Shaping a Nanobody to the Chi Subunit of DNA Polymerase III

A protein surface that mixes hydrophobic side chains with long, charged ones sets a binder two tasks: covering the nonpolar patches closely while leaving the polar groups with water or a hydrogen-bonding partner. The site considered here, on DNA polymerase III subunit chi from Ectothiorhodospiraceae, spreads such a mixture over helix, strand and loop. All structures and binding effects described are model predictions, not experimental findings.

The target sequence is: MAQTPRIDFYVLTTVAAAARELFCCRLTEKAYRQGYRVFILTGDKALTQALDLQLWTFRAGSFVPHATLGQADDEPVVLGEQPPRLAVDLLINLAAHCPNHWQRLSRIAEIVTQQPESLELARERFRCYRNDGAQPTYHRLAPP

The starting binder is a 112-residue nanobody: EVQLVESGGGLVQAGGSLRLSCVASGITLENGMQAWYRQPPGNERDWVATIIKDSTFQADSVKGRFTVSRDNAKNTLYLQMNSLEPEDTATYYCWDFLAGIWGQGTLVTVSS

Residues are numbered sequentially along each chain, without an antibody numbering scheme. At the outset, the nanobody's M33 (CDR1) and I52 (CDR2) lie against target V11 and Y138, while its F57 (CDR2) meets target T13, Q114 and R140. In CDR3, W95, F97 and L98 cover the target's helical residues from L119 to F126. Each round alters the incumbent, the best design so far, and is judged against it.

Round 1 changes I to Q at position 52, F to A at position 97 and L to D at position 98. Predicted affinity falls. Binder F97 had touched target L119, A122, R123, F126 and Y138, whereas alanine only grazes E120 and R123. Q52 keeps Y138 but loses V11 and R140. D98 trades contact with F126 for salt bridges to target R123 and R127, and the pose shifts. The new ion pairs apparently cannot repay the lost nonpolar contact, though the three effects cannot be separated.

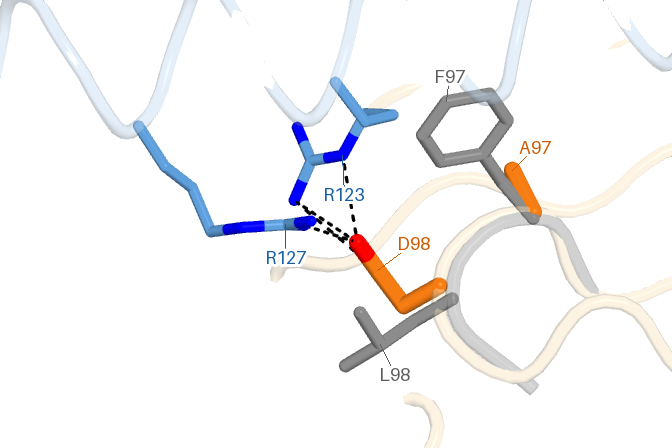
F97A and L98D near target R123 and R127, with the old binder laid onto the new pose; old side chains are gray, new ones orange and target residues blue. These views use one predicted model apiece and draw its polar contacts as dashes; the discussion ignores those that don't recur across predictions.

Round 2 changes T to P at position 56 in CDR2 and A to G at position 99 in CDR3. The pair is predicted to stabilize the complex, and this design becomes the incumbent. Where T56 scarcely reached target R140, P56 forms a backbone hydrogen bond to it. G99 keeps alanine's backbone bond to target R123, and binder M33 gains one to Y138. Proline may hold its loop in a useful shape, but either change could be responsible.

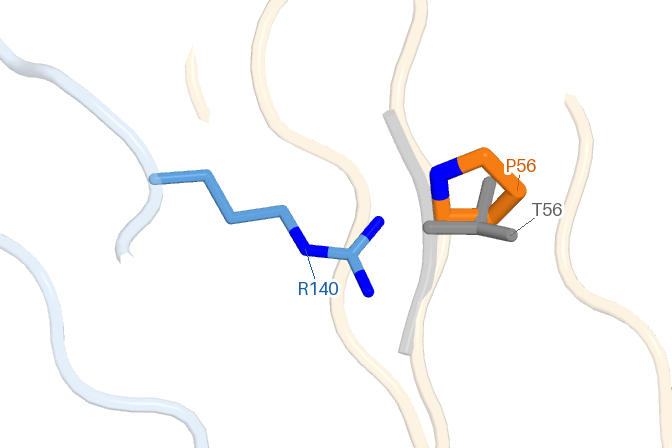
T56P beside target R140.

Round 3 changes M to W at position 33. Predicted affinity rises, and W33 is carried forward. Methionine touched target V11 and Y138; the indole keeps both and reaches V112 and L119. Backbone hydrogen bonds are lost from position 33 to Y138 and from binder F97 and G99 to R123, so fuller coverage of this hydrophobic patch seems to outweigh them.

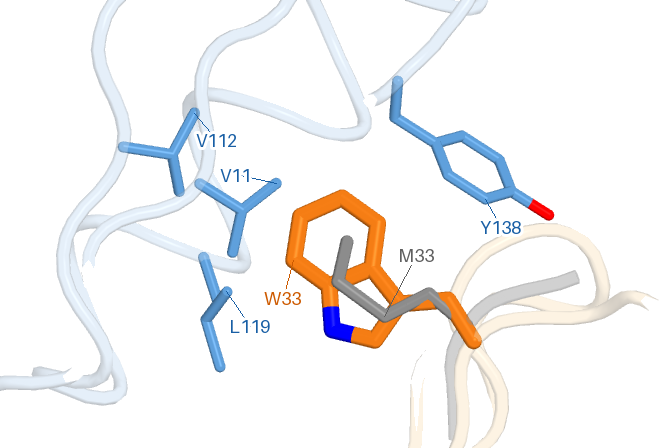
M33W among target V11, V112, L119 and Y138.

Round 4 changes L to K at position 29 and N to S at position 31, both in CDR1, and L to M at position 98. Predicted affinity is essentially unchanged, so the incumbent stays. Position 29 makes no steady contact either way. S31 loses asparagine's backbone bond to target Y138, but binder G32 gains one. M98 still touches F126, and positions 97 to 99 all make backbone bonds to R123, with no evident net benefit.

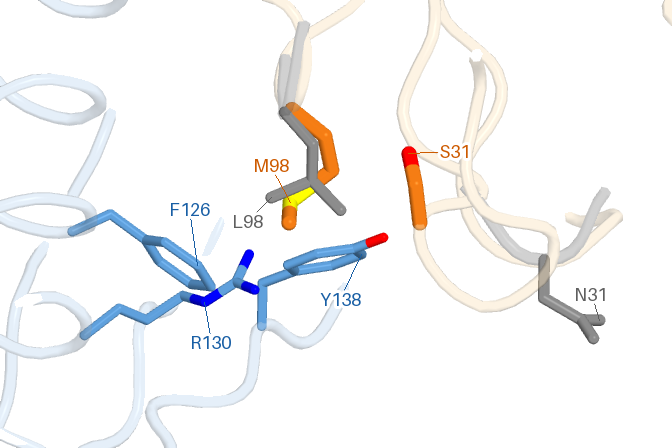
L98M and N31S with target F126, R130 and Y138.

Round 5 changes N to S at position 31 and K to D at position 53 in CDR2. Together they are predicted to destabilize the complex. S31 again gives up the bond to target Y138, this time with no replacement, and D53 loses lysine's faint contact with the same residue. Both changes loosen the binder's contact with Y138, which may explain the result.

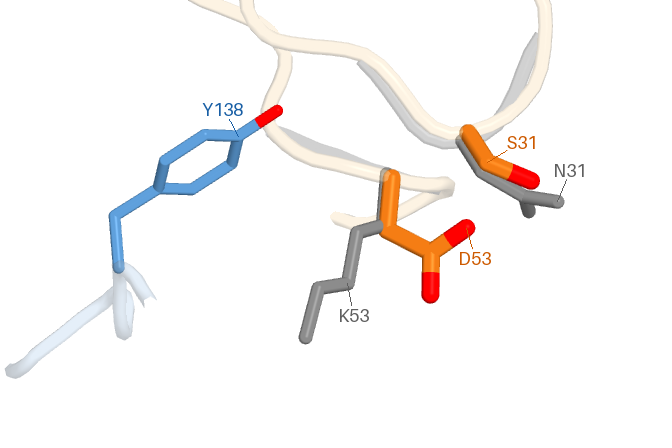
N31S and K53D near target Y138.

Round 6 changes E to S at position 30 in CDR1, S to N at position 55 in CDR2 and L to M at position 98. The predicted stability of the complex holds level, and nothing is adopted. Position 30 has no steady contact. N55 rests against target R140, which serine only brushed, but binder P56 loses its bond there. M98 reaches R130 as well as F126, and the backbone bonds to R123 reappear. Gains and losses may cancel.

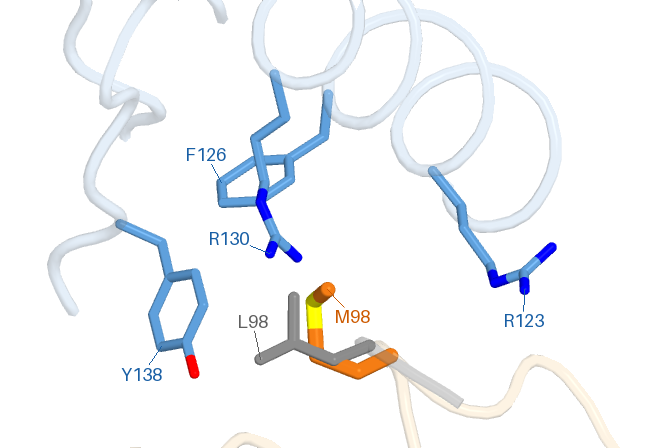
L98M with target R123, F126, R130 and Y138.

Round 7 changes only K to D at position 53. Predicted affinity falls, so this change needs no help from S31 to do harm. The light touch on target Y138 disappears, as does binder N31's backbone bond to it. Lysine's own contact is small, so the shorter, oppositely charged side chain may act indirectly by unsettling its neighbors.

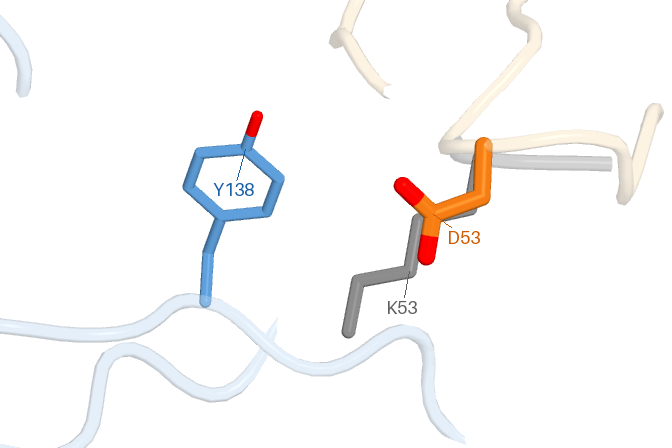
K53D near target Y138.

Round 8 changes K to D at position 53 and W to Y at position 95. The combination leaves predicted affinity about where it was, and the incumbent stands. D53 again has no steady contact, while Y95 lies on target L119 as tryptophan did. Binder F97 gains contact with L119 and a backbone bond to R123, and L98 takes over its contact with Y138. Since D53 alone is unfavorable, tyrosine appears to compensate, perhaps by giving CDR3 room to settle.

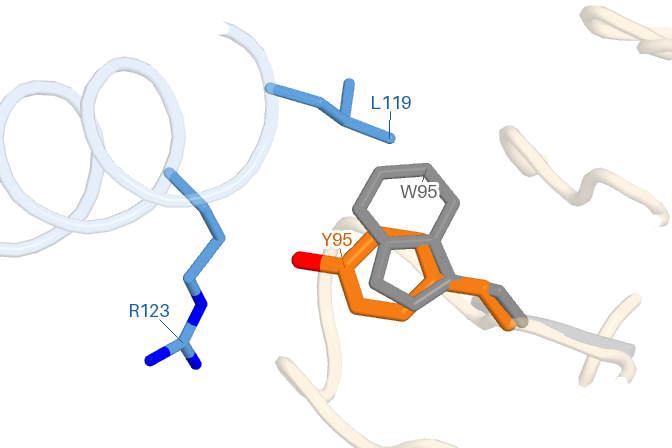
W95Y beside target L119 and R123.

Round 9 changes F to M at position 97. This is predicted to destabilize the complex. Methionine retains target R123 and F126 but loses A122 and Y138. New hydrogen bonds, from binder W95 to E120 and from the D96 backbone to R123, do not make up the difference. A broad, rigid ring seems to fill this space better than a flexible chain.

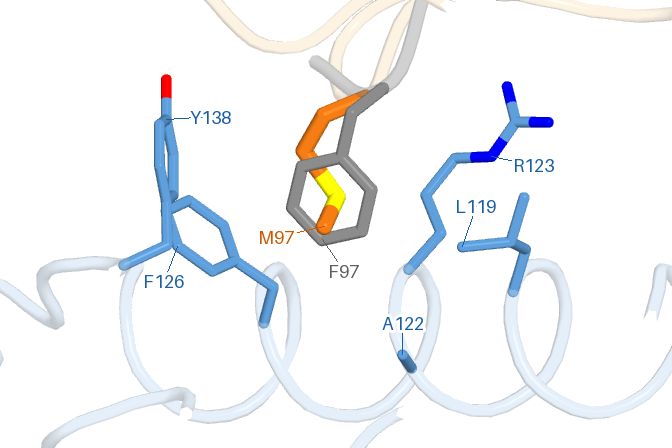
F97M among target L119, A122, R123, F126 and Y138.

Round 10 changes S to A at position 55, F to D at position 57 and F to M at position 97. Predicted affinity falls steeply. No reliable binding arrangement emerges, so new contacts cannot be described. Binder F57 had covered target T13, Q114 and R140, and removing its ring along with that of F97 plausibly weakens two separate anchors at once.

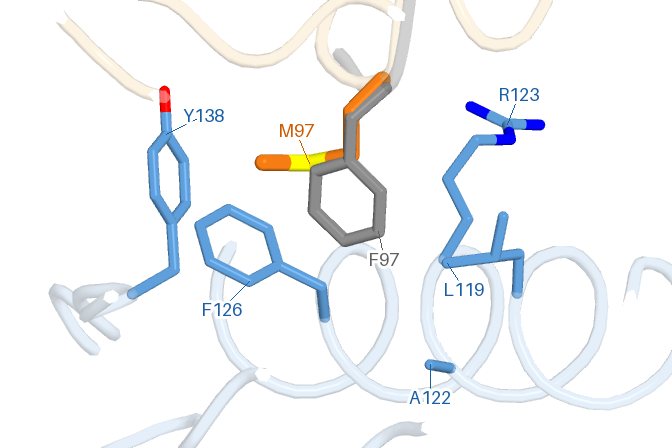
F97M, with the variant laid onto the earlier design's pose, near target L119, A122, R123, F126 and Y138.

Round 11 changes G to P at position 32 in CDR1 and G to N at position 100 in CDR3. The complex is predicted to be strongly destabilized. P32 and N100 make fuller contact with target Y138 and R123, respectively, than the glycines did, although binder N31 loses its bond to Y138. These contacts hardly explain so large a drop. One or both loops may need backbone angles that glycine adopts most easily.

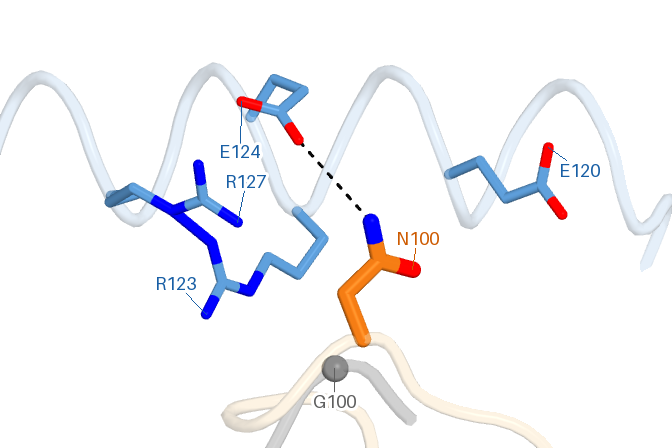
G100N near target E120, R123, E124 and R127.

Round 12 changes F to Y at position 57. Predicted affinity drops sharply. The ring still meets target T13 and R140 but leaves Q114, and the backbone bonds from binder N31 to Y138 and P56 to R140 both vanish. The only addition is a hydroxyl, which suggests a snug site where an extra polar atom disturbs the surrounding fit.

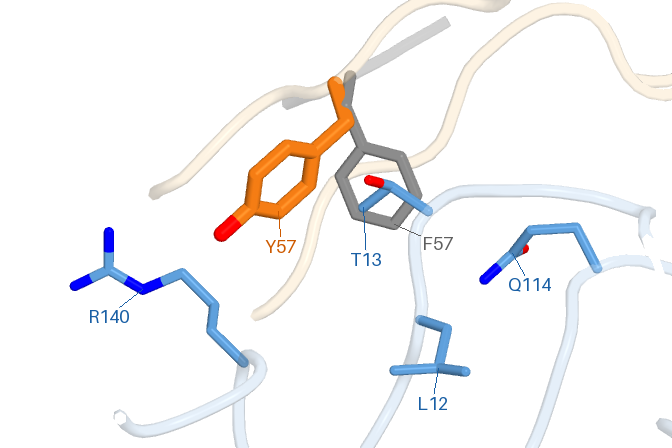
F57Y with target L12, T13, Q114 and R140.

Round 13 makes three CDR2 changes: I to L at position 52, S to D at position 55 and P to S at position 56. Predicted affinity barely moves, and none is kept. L52 preserves isoleucine's contacts and adds target H139. D55 forms a salt bridge with R140, and S56 retains the backbone bond to it, so that bond does not require proline. The salt bridge may earn little because both charges must shed water to pair.

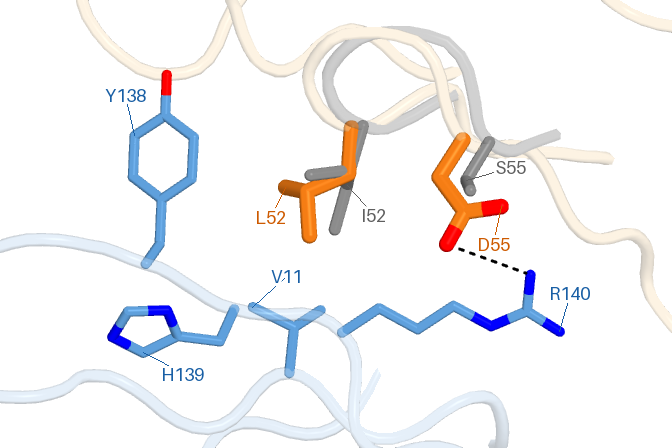
I52L and S55D with target V11, Y138, H139 and R140.

Round 14 changes I to Y at position 52. A large fall in predicted affinity follows. Tyrosine hydrogen-bonds to the backbone of target Y138 and H139 but abandons V11. Binder W47 also loses T13, and N31 and P56 lose their backbone bonds. The ring is probably too bulky here. Both Y52 and Q52 forfeit V11, whereas the tolerated leucine keeps it.

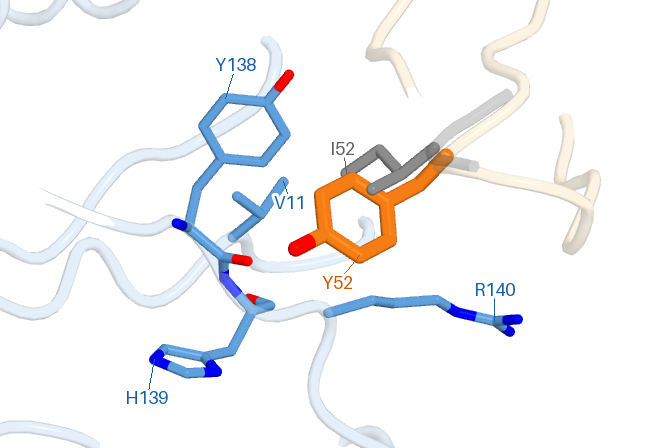
I52Y with target V11, Y138, H139 and R140.

Round 15 changes S to D at position 55 alone. It is predicted neither to stabilize nor to destabilize the complex appreciably, and serine stays. Aspartate lies closer against target R140 but forms no salt bridge this time. Placing an acid beside this arginine evidently guarantees no gain.

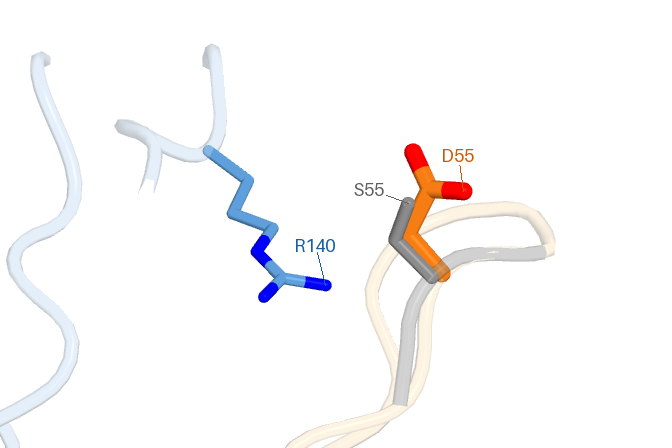
S55D beside target R140.

Round 16 changes Q to R at position 58 in CDR2, W to Y at position 95 and L to M at position 98. Predicted affinity rises, giving a new incumbent. Position 58 has no steady contact before or after, and Y95 stays on target L119. M98 adds Y138 to its contact with F126, while binder F97 trades Y138 for L119. Positions 97 to 99 all make backbone bonds to R123. Round 8 hints that Y95 helps, and M98 accompanied two neutral results, but no change is isolated here.

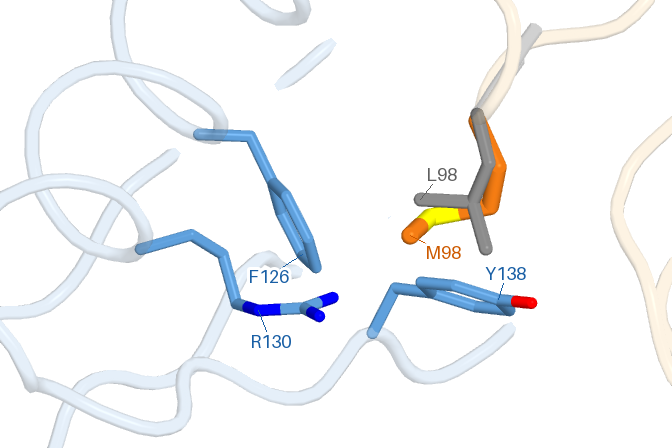
L98M with target F126, R130 and Y138.

This design is the best overall, with a confidently modelled interface and predicted affinity far above that of the start. It carries W33, P56, R58, Y95, M98 and G99.

Its sequence is: EVQLVESGGGLVQAGGSLRLSCVASGITLENGWQAWYRQPPGNERDWVATIIKDSPFRADSVKGRFTVSRDNAKNTLYLQMNSLEPEDTATYYCYDFMGGIWGQGTLVTVSS

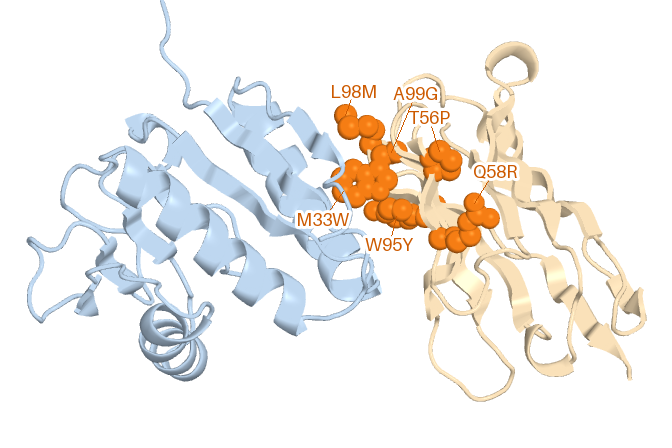
The whole final complex, with the target pale blue, the binder pale orange and side chains that differ from the start as orange spheres.

The predictions favor a binder with closely fitted hydrophobic side chains: tryptophan at 33 over target V11, V112, L119 and Y138; a branched aliphatic residue at 52 against V11; phenylalanine at 57 beside T13, Q114 and R140; and phenylalanine at 97 along the helix, flanked by Y95 and M98. Polar contacts complete the modelled interface, including backbone bonds to target R123, Y138 and R140 and bonds to Q114 from binder Y37, W47 and T50, positions that were never varied. The predictions disfavor tyrosine at 52 or 57, loss of the ring at 97, aspartate at 53 and replacing the glycines at 32 and 100 together. Acids placed near the target's arginines bring no predicted gain, and extra hydrogen bonds appear to be a poor exchange for nonpolar fit.